Biochemist: The target is an acylphosphatase from Desulfovibrionaceae: MTKSFHCVVTGKVKGGNFQSWVMDTATNMGLTGWVRYLSDDKAEILLQGEMAQAMRFKRKMRDEAPLPEVQDIEHEIIEHDKSYDGFEMRG

The starting binder is a nanobody, numbered sequentially: QLQLVESGGGLVQPGGSLRLSCEASGSTSPLHLMAWYRQAPGKQRELVAWISKGGITGYADSVKGRFTISRDNAKNTVYLQMNSLRPEDTAIYYCAAERSSRSFDFDHWGKGTPVTVSS

A model of the two together, with the target as the first chain:
Amino acid sequence: MTKSFHCVVTGKVKGGNFQSWVMDTATNMGLTGWVRYLSDDKAEILLQGEMAQAMRFKRKMRDEAPLPEVQDIEHEIIEHDKSYDGFEMRG
Amino acid sequence: QLQLVESGGGLVQPGGSLRLSCEASGSTSPLHLMAWYRQAPGKQRELVAWISKGGITGYADSVKGRFTISRDNAKNTVYLQMNSLRPEDTAIYYCAAERSSRSFDFDHWGKGTPVTVSS
């Protein structure tokens, strides 16, 4: 089990370079995991790495993500049964 | 208004123990994430330990095996048991919290409780 930061982003998440921005930003911060769309209005991100970096990532996403509108970002800390060595866009 | 109040700090000899407490008032629900930070003179504030509402914990490498974080969700209180204290643990210890899953950072902080480890 690996401590992981599970985020759900609500808003206009499609129609930009959101997933590639997430991958580049997370990778530059030493975070691994993945991002995927749940719907036109929701995206799901799983992050693994240091708590301080995961918190900074959340702030960067609020302030800098290439989205027209972010309505909500929720996060939960979970024990996840997989450990990731890179960051993946899952579409 | 959510307020965090630390207690339990003091002067202790190397090898000694202290138990810090932080009580949150102004919330009827358990806080999403609670943590202890510390700041030594001339240094940046550093994360020491954290604990989620569900009891998942993490520690800075410098304190693993010596410090234990725990929480009582019914009382909205977090504790830090500090054993085998060293002079380098001397710092002001701050309680911090994220109120909800929608917080962007530790958005509530106590005033701190000083800990001095000295012969």

Structural biologist: All structures and binding changes here are computed predictions, not laboratory measurements.

Biochemist: Does p.Glu98Asp + p.Phe104Ile disrupt the binder's association with the target?

Structural biologist: Yes, predicted association suffers. In CDR3, Glu98 forms a salt bridge with target Lys58, hydrogen-bonds to His75 and rests against Met55; the shorter aspartate hardly reaches them. Ile104 keeps phenylalanine's target partners, Lys58, Arg62 and Ile73, and adds Arg59. Lost reach at 98 may be responsible, but this step cannot separate the substitutions.

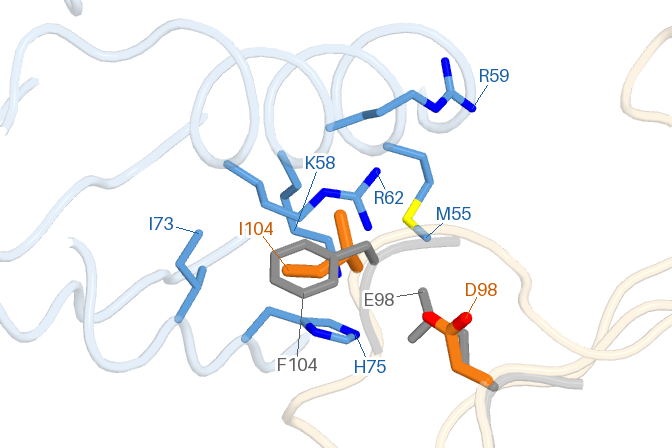
The p.Glu98Asp + p.Phe104Ile sites, with old side chains gray, new ones orange and target residues, including Lys58, Arg62 and His75, blue. The close-ups each come from a single predicted structure, whose polar contacts are dashed; the text follows the consensus of the predictions, so the two can differ.

Biochemist: Would p.Glu98Thr + p.Ser101Leu hurt the binder's grip?

Structural biologist: Yes, it is expected to weaken binding. Thr98 loses the links to target Lys58 and His75 and only grazes Met55. Leu101, also in CDR3, retains backbone pairing with target His75 and adds contact with Glu74 and Glu76, without net benefit.

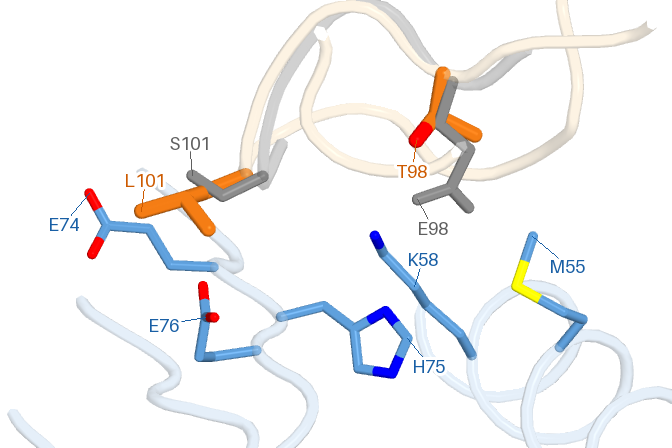
The p.Glu98Thr + p.Ser101Leu sites with target Met55, Lys58, Glu74 and His75.

Biochemist: Is the p.Thr57Pro variant a weaker or stronger partner?

Structural biologist: Apparently neither, as modelled, so the starting design remains the incumbent. This CDR2 residue hydrogen-bonds to target Lys3 through its backbone, and proline preserves that bond.

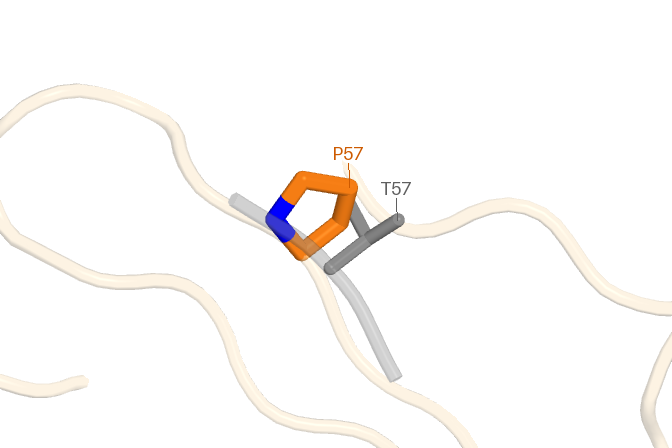
A close-up of p.Thr57Pro, with no target residue near enough to be drawn.

Biochemist: Which way does binding move with p.Ile56Phe + p.Phe104Tyr?

Structural biologist: Sharply downward in the prediction. Ile56 in CDR2 normally nestles against target Lys3, Ile77, Ile78 and Glu79, while binder Phe104 lies between helix and strand. Larger side chains might crowd either site, but there is no reliable bound arrangement to inspect.

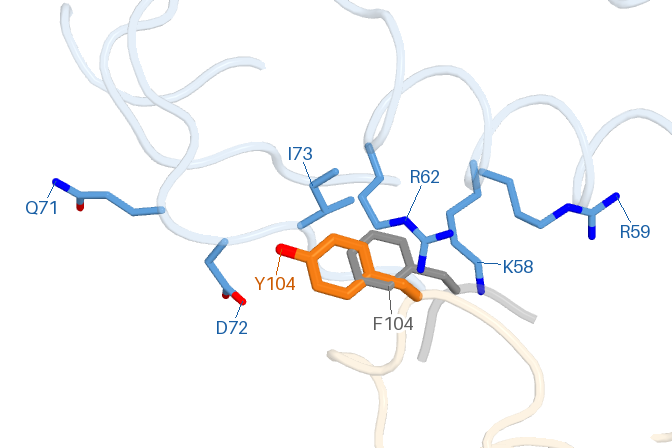
The p.Phe104Tyr substitution with target Lys58, Arg59, Arg62 and Ile73.

Biochemist: Does p.Ile56Tyr bring stronger binding than the incumbent's?

Structural biologist: No, predicted binding weakens greatly, and again the binder cannot be placed with confidence. This time position 56 alone is responsible. I infer that the target's strand surface accommodates compact isoleucine better than an aromatic ring.

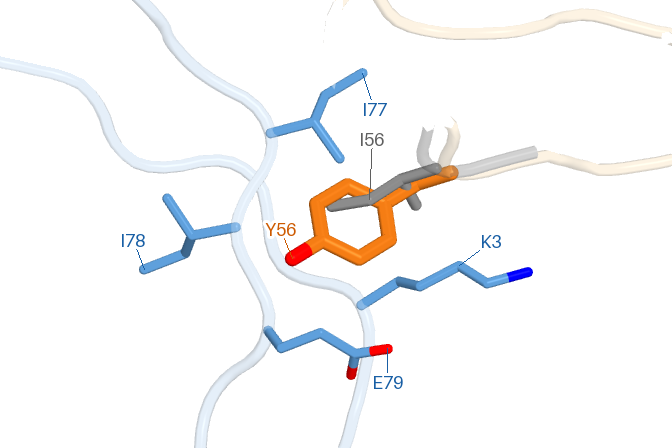
The p.Ile56Tyr substitution with target Lys3, Ile77, Ile78 and Glu79.

Biochemist: Does p.Phe104Ile alone disrupt association?

Structural biologist: No, modelled association is promoted, making this the incumbent. Ile104 trades target Lys58 for Arg59 while keeping Arg62 and Ile73, and binder Ser101 gains a hydrogen bond to target Glu74. Isoleucine may fit well against the arginines' hydrocarbon stems. This also points to Asp98 as the first step's liability.

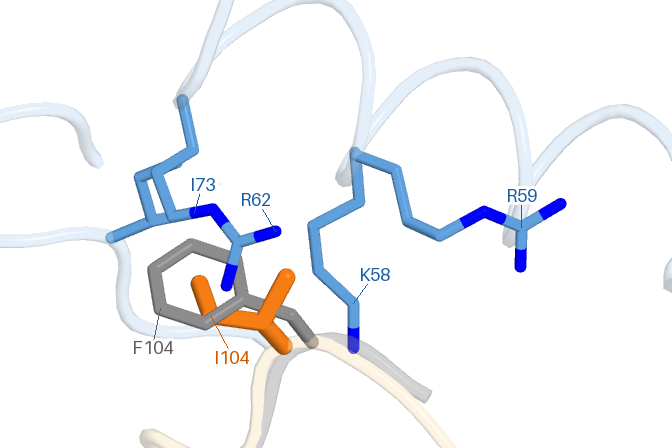
The p.Phe104Ile substitution with target Lys58, Arg59, Arg62 and Ile73.

Biochemist: Would p.Glu98Pro hurt the grip?

Structural biologist: Yes, severely, according to the prediction. Proline keeps no stable target contact, giving up Met55, Lys58 and His75. Binder His32 in CDR1 also loses its bond to the target's His75 backbone, and binder Ile104 leaves target Ile73, suggesting that proline distorts the loop.

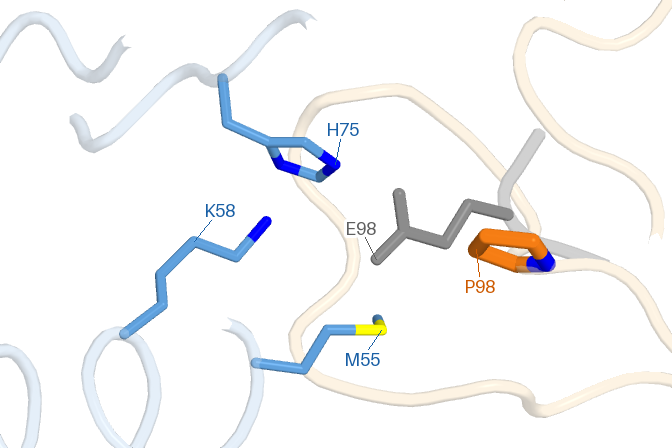
The p.Glu98Pro substitution with target Met55, Lys58 and His75.

Biochemist: Is p.Trp50Phe + p.Asp105Glu a weaker or stronger partner?

Structural biologist: Weaker, the prediction suggests. In CDR2, the smaller Phe50 keeps target Met51 and Ile77 but exchanges Lys3 for Met55. In CDR3, Glu105 loses aspartate's salt bridge to target Arg59. Either change could matter.

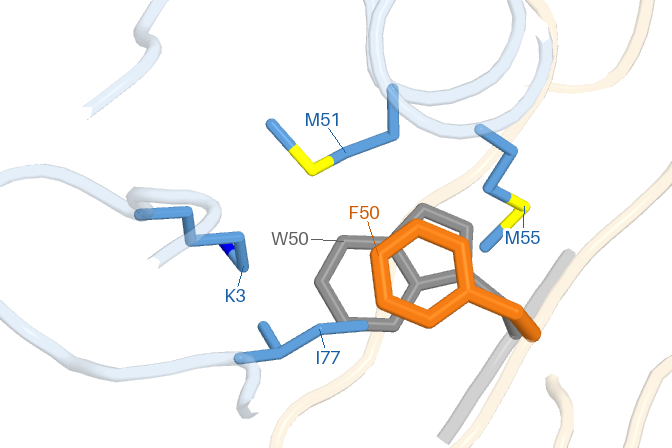
The p.Trp50Phe substitution with target Lys3, Met51, Met55 and Ile77.

Biochemist: For p.Arg102His + p.Phe106Ile, what is the direction of any change?

Structural biologist: Upward: computed binding improves, and both CDR3 substitutions join the incumbent. His102 still touches target Asp72 and Glu74, but replaces arginine's salt bridges with a hydrogen bond to Asp72. Ile106 lies against target Met55, as phenylalanine does. These contacts don't readily explain the gain.

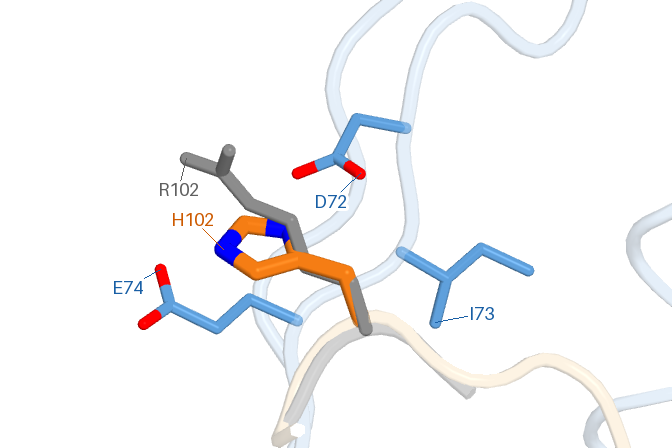
The p.Arg102His substitution with target Asp72, Ile73 and Glu74.

Biochemist: Does p.His102Lys bring stronger binding than the incumbent's?

Structural biologist: No, modelled binding weakens. Lysine touches the same target acids and turns the Asp72 hydrogen bond into a salt bridge. Perhaps a compact ring suits this strand better than a flexible, charged chain.

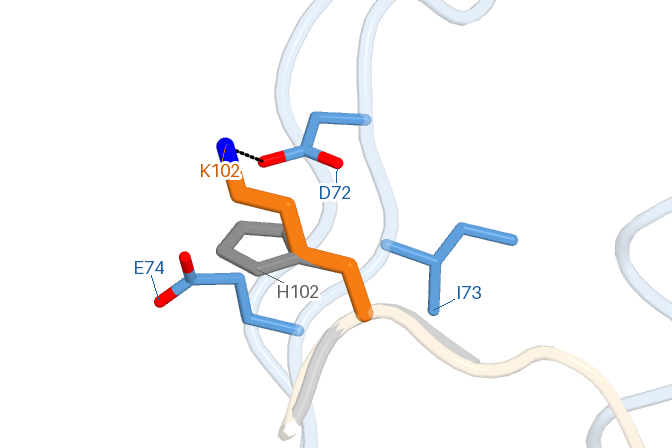
The p.His102Lys substitution with target Asp72, Ile73 and Glu74.

Biochemist: Does p.Ser101Val disrupt association?

Structural biologist: Yes, predicted association is poorer. Valine keeps the backbone bonds to target His75 and leans on Glu74. A branched, nonpolar group may sit poorly beside that acid, though the contacts show no clear cause.

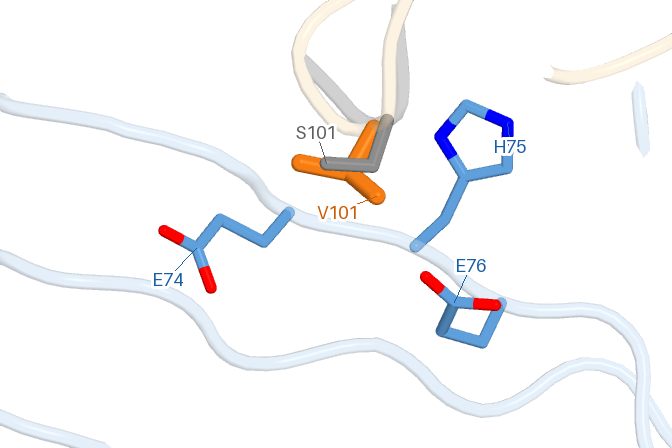
The p.Ser101Val substitution with target Glu74, His75 and Glu76.

Biochemist: Would p.Asp105Glu alone hurt the grip?

Structural biologist: No, binding is expected to hold steady, and the incumbent stays. Glutamate loses some packing against target Arg59 but preserves the salt bridge. That casts suspicion on Phe50 in the earlier pair, although the background differs.

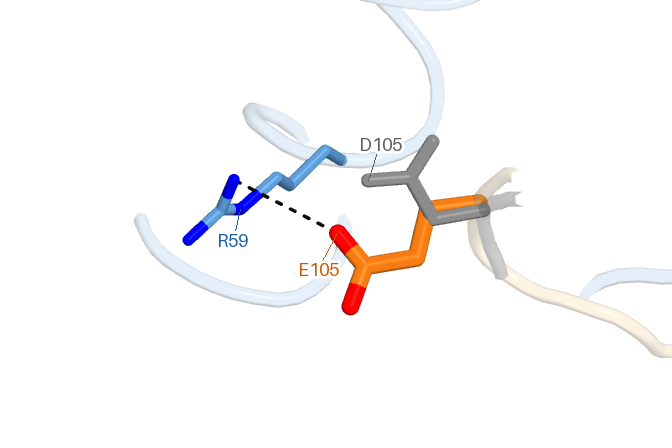
The p.Asp105Glu substitution with target Arg59.

Biochemist: Is p.His102Arg + p.Asp105Glu a weaker or stronger partner?

Structural biologist: Weaker, as modelled. Arg102 restores salt bridges to target Asp72 and Glu74, and Glu105 still pairs with target Arg59. Since Glu105 alone is neutral, arginine is the likely cost. As with lysine, complementary charge seems to offer less than histidine's fit.

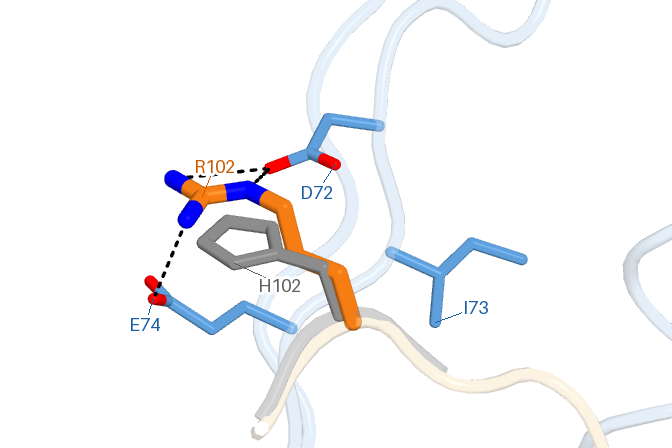
The p.His102Arg substitution with target Asp72, Ile73 and Glu74.

Biochemist: Which way does binding move with p.Ile56Tyr + p.Ser103Leu?

Structural biologist: Downward: predicted binding deteriorates. Tyr56 keeps target Ile77 and Glu79 but loses Lys3 and Ile78. In CDR3, Leu103 swaps a backbone bond to target Lys58 for one to Ile73 and settles among Lys58, Arg62, Ile73 and His75, while binder Ile104 loses target Arg59 and Arg62. Tyrosine is already suspect; leucine's own effect is unresolved.

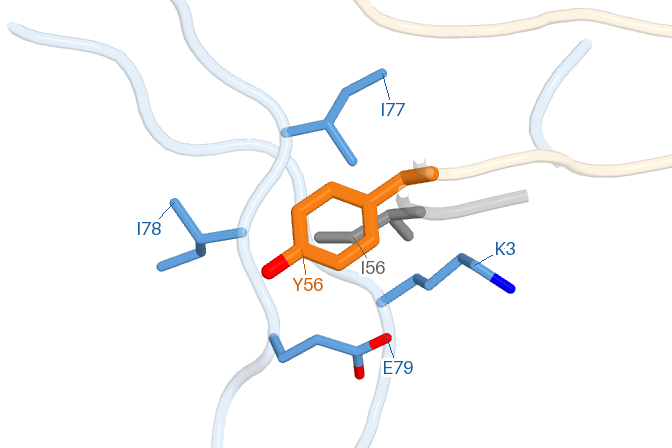
The p.Ile56Tyr substitution with target Lys3, Ile77, Ile78 and Glu79.

Biochemist: Does p.His32Gln + p.Thr57Ala bring stronger binding?

Structural biologist: No, computed binding roughly matches the incumbent's, so neither is kept. Gln32 loses packing against target His75 and Glu76 but still bonds to the His75 backbone. Ala57 keeps its backbone bond to target Lys3. Preserving those bonds may be enough.

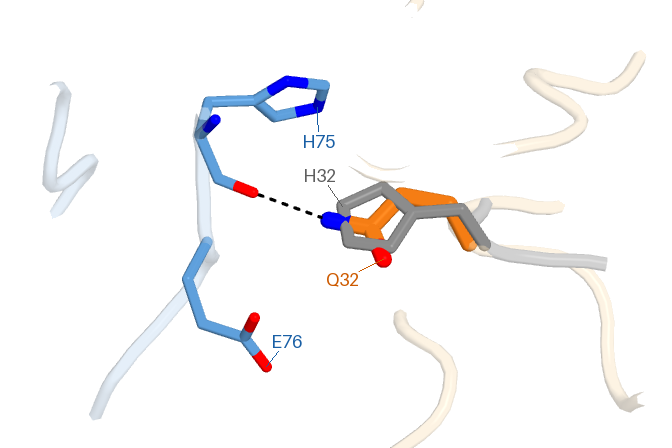
The p.His32Gln substitution with target His75 and Glu76.

Biochemist: Does p.Gly54Arg + p.Ser101Pro disrupt association?

Structural biologist: No, predicted association is essentially unaffected, and the incumbent stands. In CDR2, Arg54 merely brushes target Glu76, where glycine has no lasting contact. Pro101 maintains the backbone bonds to target His75, so serine's hydroxyl appears dispensable, at least in this pair.

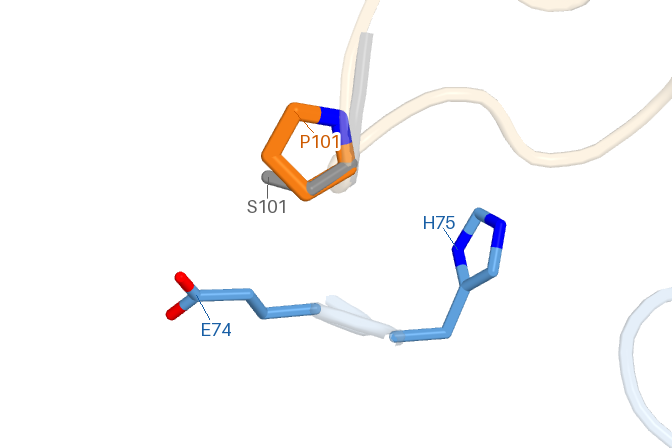
The p.Ser101Pro substitution with target Glu74 and His75.

Biochemist: Would p.Glu98Arg + p.Ser103Gln hurt the grip?

Structural biologist: Yes, predicted binding falls steeply, leaving no trustworthy arrangement of the complex. In the incumbent, Glu98 and the Ser103 backbone both engage target Lys58. Arginine could repel that lysine, but glutamine's share is unknown.

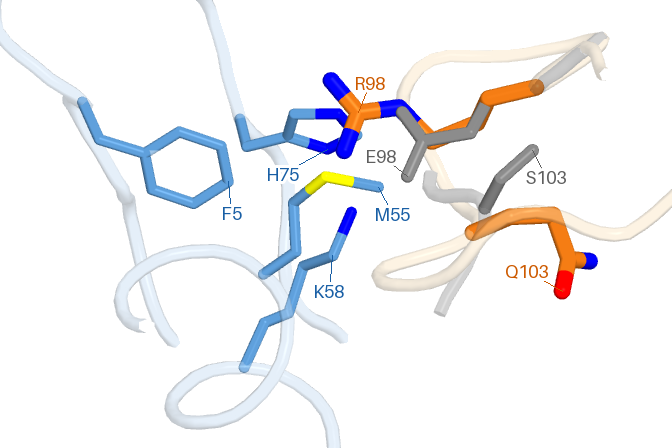
The p.Glu98Arg + p.Ser103Gln variant laid onto the earlier design's pose, with target Phe5, Met55, Lys58 and His75.

Biochemist: Is p.Glu98Met + p.Ile104Phe a weaker or stronger partner?

Structural biologist: Stronger, the prediction indicates, and it becomes the incumbent. Met98 gives up the polar links to target Lys58 and His75 and rests against Met55. Phe104 keeps isoleucine's partners, adding target Lys58 and a backbone bond to Arg59. Binder Trp50 also reaches target Phe5. Methionine may offer glutamate's reach without the cost of burying a charge, but neither substitution can take sole credit.

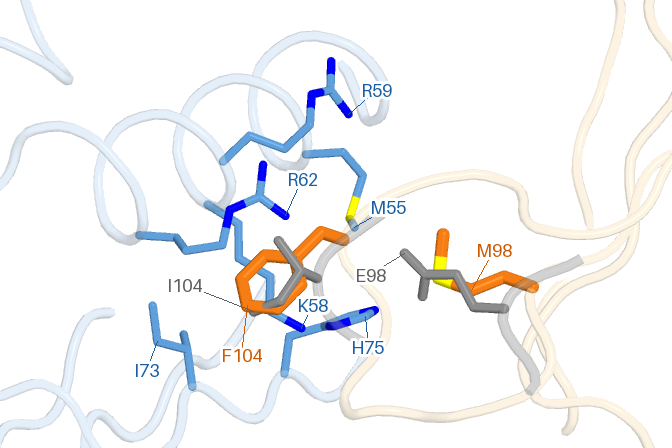
The p.Glu98Met + p.Ile104Phe sites with target Met55, Lys58, Arg59 and Arg62.

Biochemist: Which design is best overall?

Structural biologist: That one, with far better predicted binding than the start. Its net changes are p.Glu98Met + p.Arg102His + p.Phe106Ile: QLQLVESGGGLVQPGGSLRLSCEASGSTSPLHLMAWYRQAPGKQRELVAWISKGGITGYADSVKGRFTISRDNAKNTVYLQMNSLRPEDTAIYYCAAMRSSHSFDIDHWGKGTPVTVSS

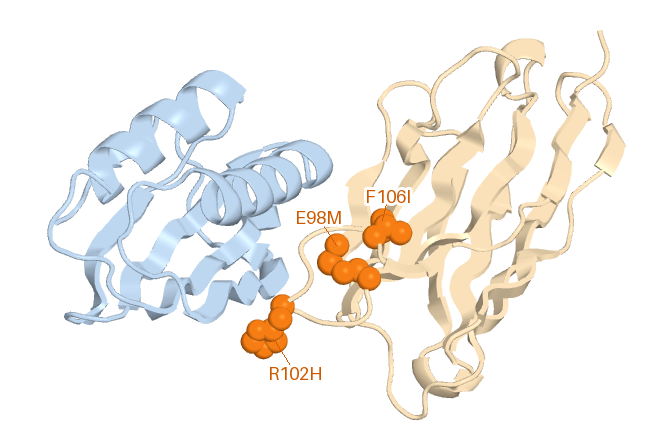
The final complex, with the target pale blue, the binder pale orange and side chains that differ from the start as orange spheres.

Biochemist: What does this target want from a binder?

Structural biologist: The predictions favor hydrophobic cover for target Met51 and Ile77, supplied by framework Leu47 and by Trp50 and Ile56 in CDR2. In CDR3, they favor a long, unbranched side chain at 98, methionine in the best design, near target Met55. They also favor histidine at 102 beside target Asp72 and Glu74, a hydrophobic residue at 104 against the basic helix, and either acid at 105 facing target Arg59. Isoleucine at 104 wins the only direct comparison, although the best design has phenylalanine. Ile106 ends without a steady contact, so its contribution is uncertain.

Binder positions 57, 101 and 103 supply backbone hydrogen bonds worth preserving. The predictions discourage aromatics at 56, valine at 101, lysine or arginine at 102, and aspartate or proline at 98. Threonine or arginine at 98, leucine at 101 and phenylalanine at 50 also look unfavorable, though only on evidence from paired substitutions.